Mutating a nanobody against a pneumococcal SIS domain

The target was the SIS domain of glutamine--fructose-6-phosphate aminotransferase [isomerizing] from Streptococcus pneumoniae serotype 4, and the starting binder was a 116-residue nanobody. All structures and changes in binding were computed, not measured.

Starting nanobody: EVQLVESGGGLVQPGRSLTLSCAASGFTFDDTVFGWYRQAPGKQRELVAAIFRKITFYADSVKGRFTISRDNAKNSIYLQMNSLRPEDTALYYCAAVPIYTLSEYWGQGTQVTVSS

Target: IIKAVQDADRIYILAAGTSYHAGFASKKMLEELTDTPVELGISSEWGYGMPLLSKKPLFIFISQSGETADSRQVLVKANEMGIPSLTVTNVPGSTLSREANYTMLLHAGPEIAVASTKAYTAQIAALAFLAKAVGEANGN

The two are predicted to dock like this:
Amino acid sequence: IIKAVQDADRIYILAAGTSYHAGFASKKMLEELTDTPVELGISSEWGYGMPLLSKKPLFIFISQSGETADSRQVLVKANEMGIPSLTVTNVPGSTLSREANYTMLLHAGPEIAVASTKAYTAQIAALAFLAKAVGEANGN
Amino acid sequence: EVQLVESGGGLVQPGRSLTLSCAASGFTFDDTVFGWYRQAPGKQRELVAAIFRKITFYADSVKGRFTISRDNAKNSIYLQMNSLRPEDTALYYCAAVPIYTLSEYWGQGTQVTVSS
């Protein structure tokens, strides 16, 4: 994972629906900590036509379930194009986690607590961890 | 040993201000993402603001009115809520996720009611 981020000239965060807000917060953190440009993509739009990509893109998919159909459509195209991918998800063995090159698994709070419908803070923390690890590898 | 305790909620009139506090014990602040969430009756819990070190995020519905901050010396996270609206009425939760464990921690919540 760290090498893939180091090799990328631009990171593309792909999220759908309410996960878009976690993506935006993560963009700010990744850019501040890694000095790599980050662009947010909307999975439902990119599935019908990707924009012009950088020469060494990295795709990060944020999906709590790991089964977001619009994101899978983009991931399939990324795999055909040889674009490295990371999925951030709560569900091991999910479609997006199995088909991406890398996976970061999130841990929800206590299973018997009131269910959190969104784990945005955990998604942000996973990307902050990655950004800090890359910064350390770069000598930061 | 890890604990989050929210305070500062209450009943306020529209247009007024309120400051929420979250006492966060047992966390390494520079390595933890903190957030404020809210849940109105019958609605899903939503992220209001988040902070990691000096980097902040705000939901569009509160941007320009709410400010998240932290004070490492007091082990506290704050949410300054200005220009409050009836739509801001909710139970407000403090959340924390250490980046090295990715374990999610929640407070019990503090009620904010904005009404005439």
């Amino acid at each position: 994972i760290i090498k893939a981020v180091q090799d990328a000239d631009r990171i593309y965060i792909l999220a759908a629906g309410t996960s878009y807000h976690a993506g935006f917060a993560s963009k700010k953190m990744l850019e501040e900590l890694t000095d790599t440009p980050v662009e947010l993509g909307i999975s439902s739009e990119w599935g019908y036509g990707m924009p012009l990509l950088s020469k060494k893109p990295l795709f990060i998919f944020i999906s709590q379930s790991g089964e977001t159909a619009d994101s899978r459509q983009v991931l399939v195209k990324a795999n055909e194009m040889g674009i490295p991918s990371l999925t951030v998800t709560n569900v091991p063995g999910s479609t997006l986690s199995r088909e991406a090159n890398y996976t970061m698994l999130l841990h929800a709070g206590p299973e018997i607590a009131v269910a959190s419908t969104k784990a945005y803070t955990a998604q942000i923390a996973a990307l902050a961890f990655l950004a800090k690890a890359v910064g350390e590898a770069n000598g930061n | 040993e890890v604990q989050l305790v929210e305070s500062g909620g209450g009943l306020v009139q529209p247009g007024r201000s309120l400051t929420l506090s979250c006492a966060a014990s047992g966390f390494t602040f520079d390595d933890t993402v903190f957030g404020w969430y809210r849940q109105a009756p019958g609605k899903q819990r939503e992220l209001v603001a988040a902070i990691f070190r000096k980097i902040t995020f705000y939901a569009d519905s509160v941007k320009g009115r709410f400010t998240i901050s932290r004070d490492n010396a007091k082990n506290s996270i704050y949410l300054q809520m200005n220009s409050l609206r009836p739509e801001d009425t909710a139970l407000y939760y403090c959340a924390a996720v250490p980046i090295y464990t990715l374990s999610e921690y929640w407070g019990q919540g503090t009620q904010v009611t904005v009404s005439s």

Residues are numbered sequentially along each chain, not by an antibody scheme.

The nanobody sat across a largely nonpolar, helical surface. Its V33 in CDR1 and V97, I99 and L102 in CDR3 covered an alanine-rich target helix from T121 to F129, while framework Y37 hydrogen-bonded to target T121 and framework L47 lay against target Y120. CDR2 spread F52, I55 and F57 over the target stretch from H21 to L33. Target K132 met binder D31, R53 and Y100.

1. The first mutant was V97L/S103N, in CDR3. Binder V97 had nestled against target T121, A122 and A125, while S103 only grazed target H107. The pair was predicted to diminish binding, so the starting sequence remained the working design. The mutant could not be placed reliably on the target. Leucine may have been too long for the space valine filled, though neither mutation was tested alone.

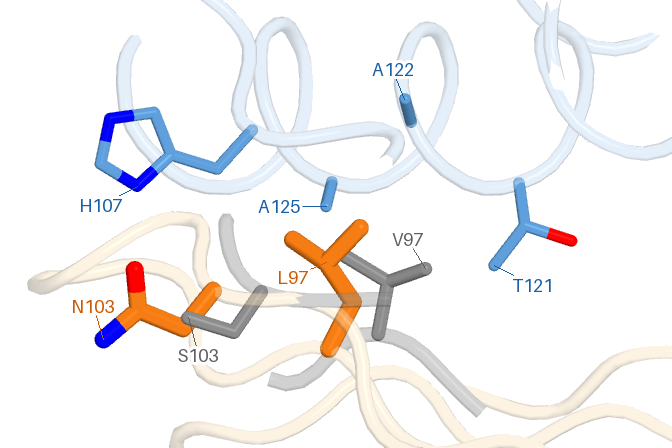
V97L/S103N near target H107, T121, A122 and A125, with old side chains gray, new ones orange and target residues blue. Here and below, any dashes link polar atoms that lie close in one sampled model; the description keeps to bonds found in a majority of the models.

2. F57V/Y100D replaced two aromatic residues. Binder F57 had covered target H21, F24 and A25, and Y100 had rested against target F129 and K132, hydrogen-bonding to the lysine. Predicted binding stayed about the same, and neither mutation was kept. V57 reached only target A25, and D100 just brushed target F129. Elsewhere, binder F52 lost target L33, but binder Q44 and I99 gained contacts with target K118 and A128, respectively, perhaps offsetting the losses.

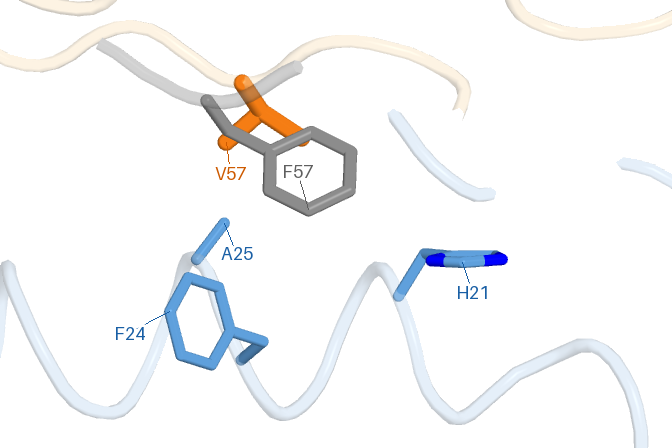
F57V beside target H21, F24 and A25.

3. L102M/E104Y changed a leucine lying against target A125 and A126 and a glutamate that skimmed the target loops around H107 and S116. This mutant underperformed in silico and was dropped. Its position was uncertain, so no contacts explained the result; a more flexible methionine or a bulky tyrosine could have disturbed the fit of CDR3.

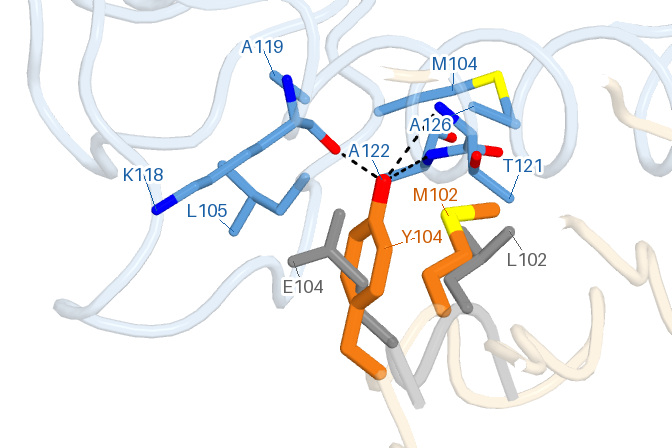
L102M/E104Y with target M104, L105, K118, A119, T121, A122 and A126.

4. Y100K/L102Y altered the binder's contacts with target F129 and K132 at the first position, and with target A125 and A126 at the second. It performed about as well as the working design in silico and was not adopted. Placing lysine near a target lysine might seem costly, but without a dependable structure the tolerance went unexplained.

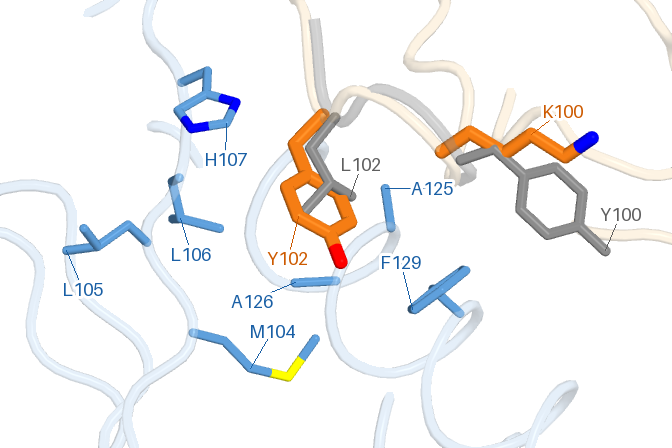
Y100K/L102Y with target M104, L105, L106, H107, A125, A126 and F129.

5. F57N/V97I put a polar amide in place of the ring covering target H21, F24 and A25, and enlarged the valine facing target T121, A122 and A125. The combination was predicted to diminish binding and was set aside. No trustworthy arrangement emerged. Asparagine may have suited the nonpolar patch poorly, or isoleucine may have crowded the helix, as suspected for leucine earlier.

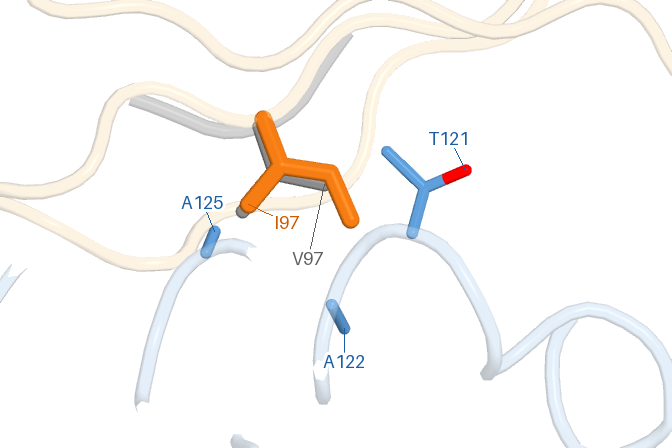
V97I against target T121, A122 and A125.

6. T56A/F57Y changed neighbors in CDR2. Binder T56 had hydrogen-bonded to target K28 through its backbone, and F57 had lain over target H21, F24 and A25. The mutant outperformed the starting sequence in silico and became the working design. A56 kept the backbone bond, which needs no particular side chain, and Y57 still covered target F24 and A25, although binder D31 lost its salt bridge to target K132. Tyrosine may suit a nonpolar patch with a polar rim, but the contacts did not explain the gain or single out either mutation.

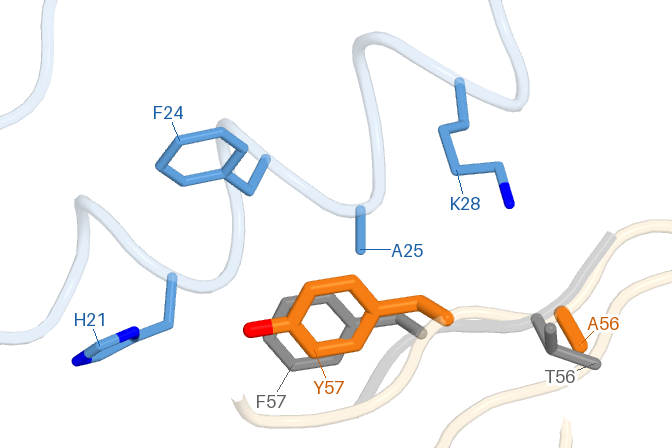
T56A/F57Y beside target H21, F24, A25 and K28.

7. K54R/I55V made two conservative swaps. Binder K54 had no stable partner, whereas I55 leaned on target K28, M29 and E32. Computed binding hardly moved, and the working design stood. R54 formed a salt bridge with target E32, V55 retained the isoleucine's partners, and further polar contacts appeared at target K118 and K132. Such bonds may have added little because exposed polar groups already interact well with water.

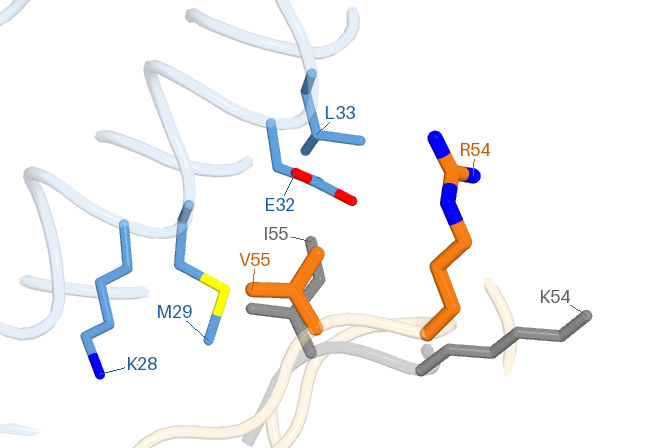
K54R/I55V with target K28, M29, E32 and L33.

8. L102Y, now alone, replaced the leucine resting on target A125 and A126. It was predicted to diminish binding and was not kept. The tyrosine's contacts could not be established. Leucine probably fitted this alanine surface better, although the unchanged result for Y100K/L102Y suggested that the cost depended on the surrounding sequence.

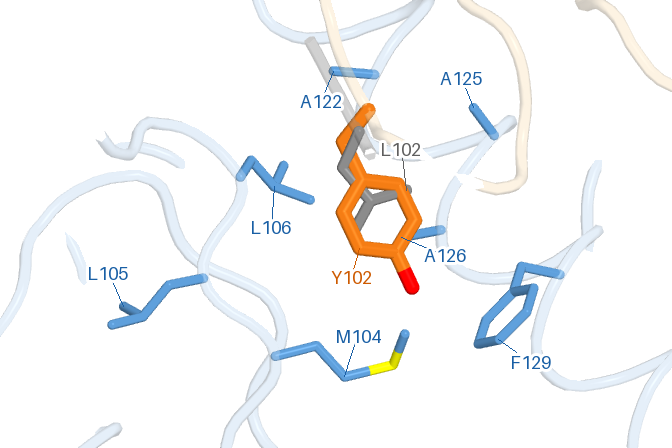
L102Y with target M104, L105, L106, A122, A125, A126 and F129.

9. V33M/Y100W enlarged two side chains. Binder V33 had sat against target T121, I124 and A125, while Y100 touched target F129 and hydrogen-bonded to target K132. The mutant underperformed by a wide margin in silico and was discarded. Its placement was unreliable. Methionine may have overfilled a snug, central site, but the larger tryptophan could also have contributed.

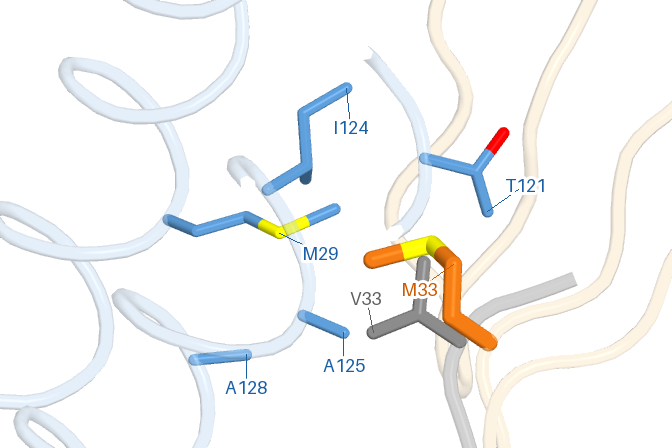
V33M among target M29, T121, I124, A125 and A128.

10. S103E introduced a negative charge where serine had made only glancing contact with target H107. It was predicted to boost binding slightly and joined the working design. E103 found no lasting partner, but its binder neighbor E104 now settled against target A122. The small benefit may therefore have been indirect, arising from a shift in CDR3.

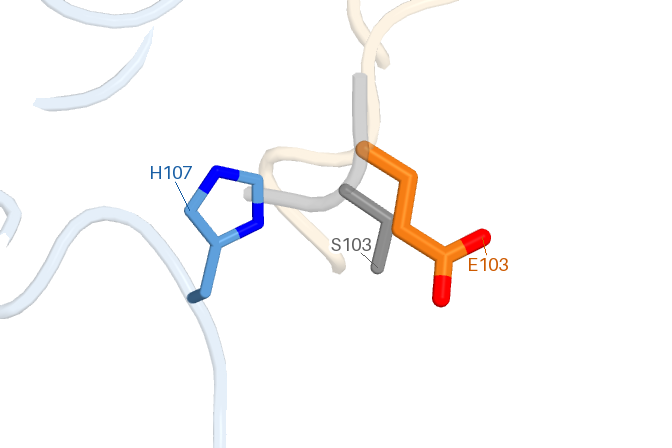
S103E near target H107.

11. V33R/R53Q added a charge at the valine facing target T121, I124 and A125, and removed one that had sat near the likewise positive target K132. Binding was predicted to diminish sharply, and both mutations were left behind. The resulting orientation was doubtful. Burying a long, charged arginine against a nonpolar helix was the likelier problem, and it could have hidden any benefit from R53Q.

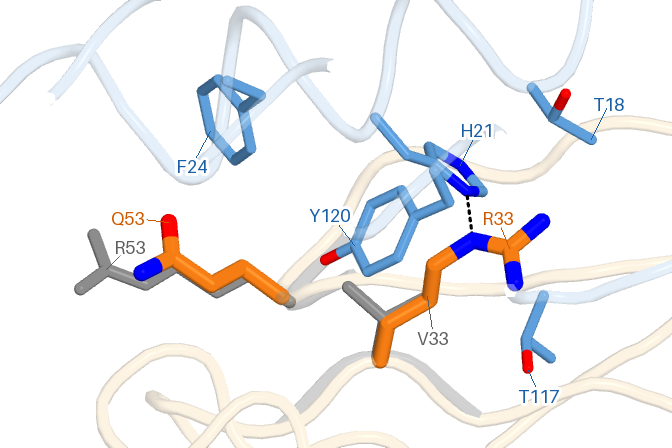
V33R/R53Q, with the old binder laid onto the new pose, near target T18, H21, F24, T117 and Y120.

12. D31Q/E104S neutralized two acidic residues. In the working design, binder D31 was again salt-bridged to target K132, and E104 lay against target A122. This mutant greatly underperformed in silico and was rejected. Its contacts were unresolved, but glutamine cannot form a salt bridge and serine has little reach, so either loss might have mattered.

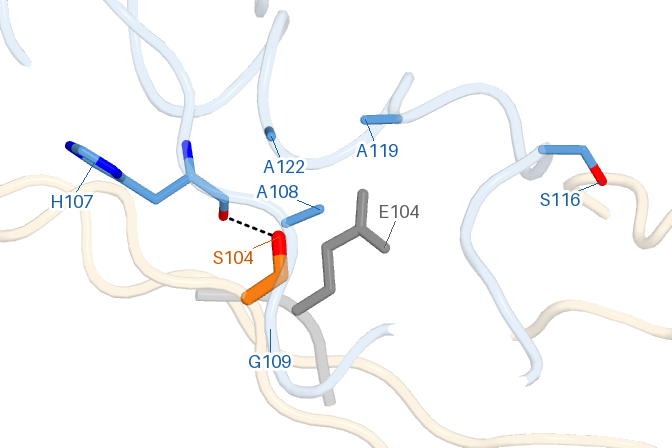
E104S with target H107, A108, G109, S116, A119 and A122.

13. L102Y/E104F placed rings where binder L102 had met target A125 and A126 and binder E104 had met target A122. The pair was predicted to diminish binding severely, leaving the working design unchanged. No dependable structure resulted. The drop exceeded that for L102Y alone in an earlier background, hinting that glutamate was useful at 104; every mutant replacing it had underperformed, though always with a second mutation.

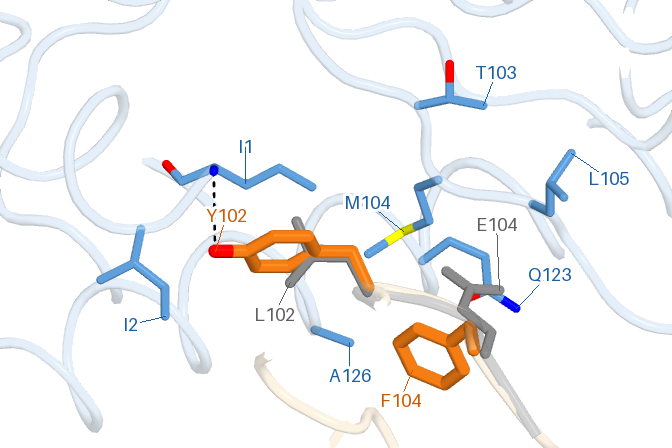
L102Y/E104F, with the old binder laid onto the new pose, near target I1, I2, T103, M104, L105, Q123 and A126.

14. Y100H substituted a smaller ring for the tyrosine that touched target F129 and hydrogen-bonded to target K132. Predicted binding was essentially level, and tyrosine stayed. H100 reproduced both interactions, which probably explained the tolerance. A new backbone hydrogen bond from binder L102 to target H107, and contact between binder W106 and target S116, brought no evident advantage.

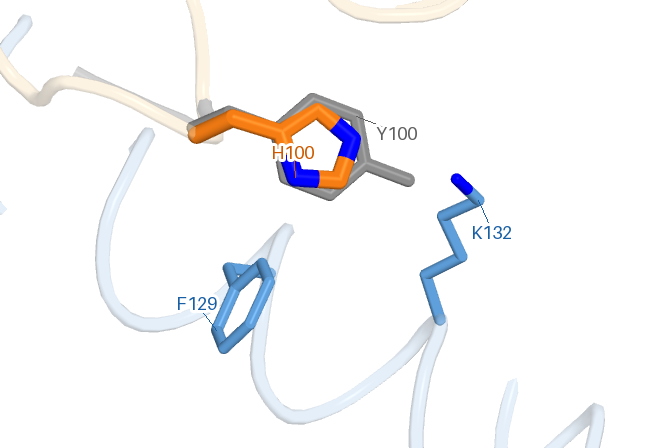
Y100H beside target F129 and K132.

15. R53L/I55V replaced the arginine close to target K132 and shortened the isoleucine on target K28, M29 and E32. The mutant outperformed the working design in silico and took its place. L53 lay against target L33, V55 kept the same partners, and binder F52 gained contact with target K132 as binder Y100 lost its hydrogen bond there. Trading charge repulsion for nonpolar contact plausibly helped. I55V had also appeared in a mutant with unchanged performance, which pointed toward R53L without isolating it.

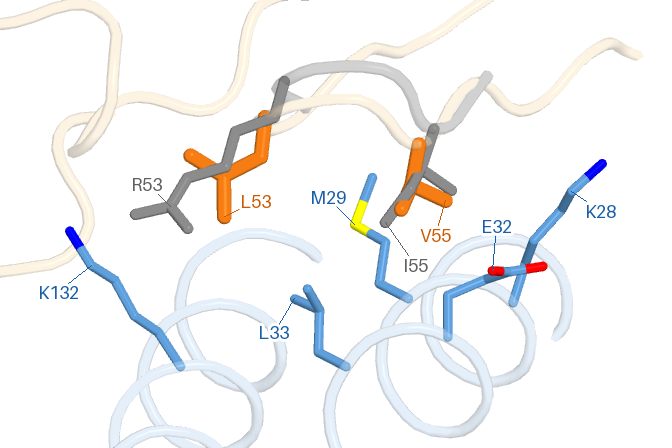
R53L/I55V with target K28, M29, E32, L33 and K132.

16. T28I changed a CDR1 threonine that had no consistent contact with the target. It made little difference in silico and was not carried forward. I28 also stayed clear of the interface, probably leaving its nonpolar surface nothing to cover. Elsewhere, contacts appeared with target T117 and K118, while binder V33 lost touch with target T121.

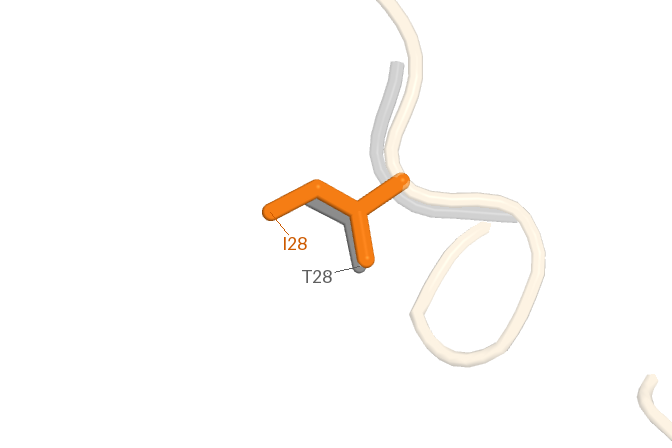
T28I, with no target residue close enough to be drawn.

17. F29L/K54R changed two binder residues that both lacked a regular partner on the target. It was predicted to boost binding slightly, and both mutations were kept. L29 remained out of contact, while R54 hydrogen-bonded to the backbone of target E32. That bond may have helped in the altered CDR2, but K54R had brought no gain alongside I55V earlier, and an indirect effect of F29L remained possible.

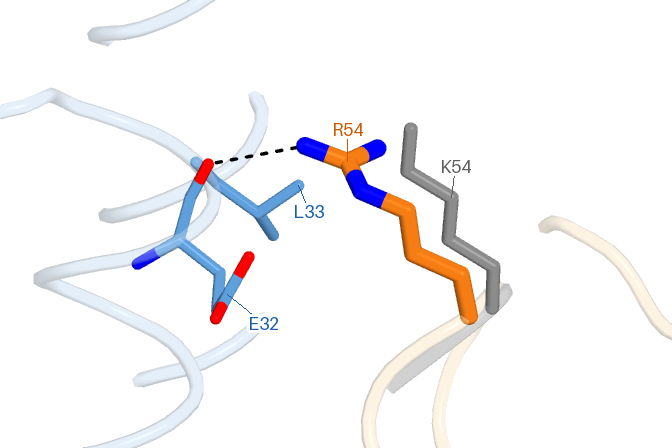
K54R beside target E32 and L33.

The best design overall carried F29L/R53L/K54R/I55V/T56A/F57Y/S103E. It far outperformed the starting nanobody in silico, with moderate confidence in its modelled interface, where binder Y57 also hydrogen-bonded to target H21.

Final nanobody: EVQLVESGGGLVQPGRSLTLSCAASGFTLDDTVFGWYRQAPGKQRELVAAIFLRVAYYADSVKGRFTISRDNAKNSIYLQMNSLRPEDTALYYCAAVPIYTLEEYWGQGTQVTVSS

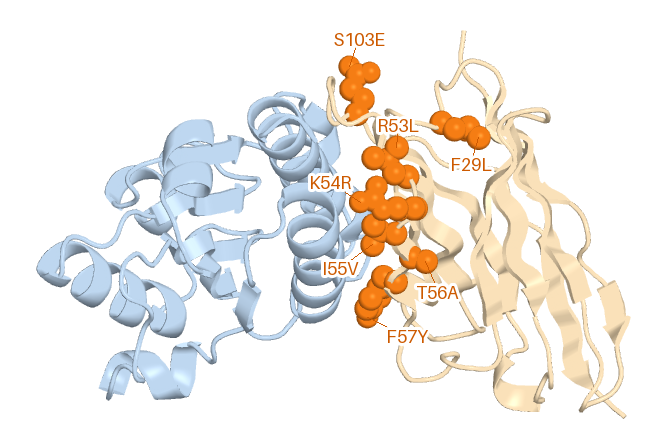
The final complex, with the target pale blue, the binder pale orange and side chains that differ from the start shown as orange spheres.

For this target, the predictions favored compact nonpolar side chains along the helix from T121 to F129. Binder V33, V97, I99 and L102 supplied them, supported by the Y37 hydrogen bonds, L47 and the F52 ring. The clearest gains came in CDR2, where the favored combination put leucine at 53 against target L33, arginine at 54 by target E32, valine at 55 over target M29, alanine at 56, and tyrosine at 57 across target F24 and A25. Binder position 100 appeared comparatively tolerant.

The predictions also favored keeping acidic residues at binder positions 31 and 104 and, slightly, adding one at 103. They argued against extra bulk at 33, 97 and 102, charge at 33, and a positive residue at 53 beside target K132. Most of these preferences came from paired mutations, so they are firmer for the combinations than for any single residue.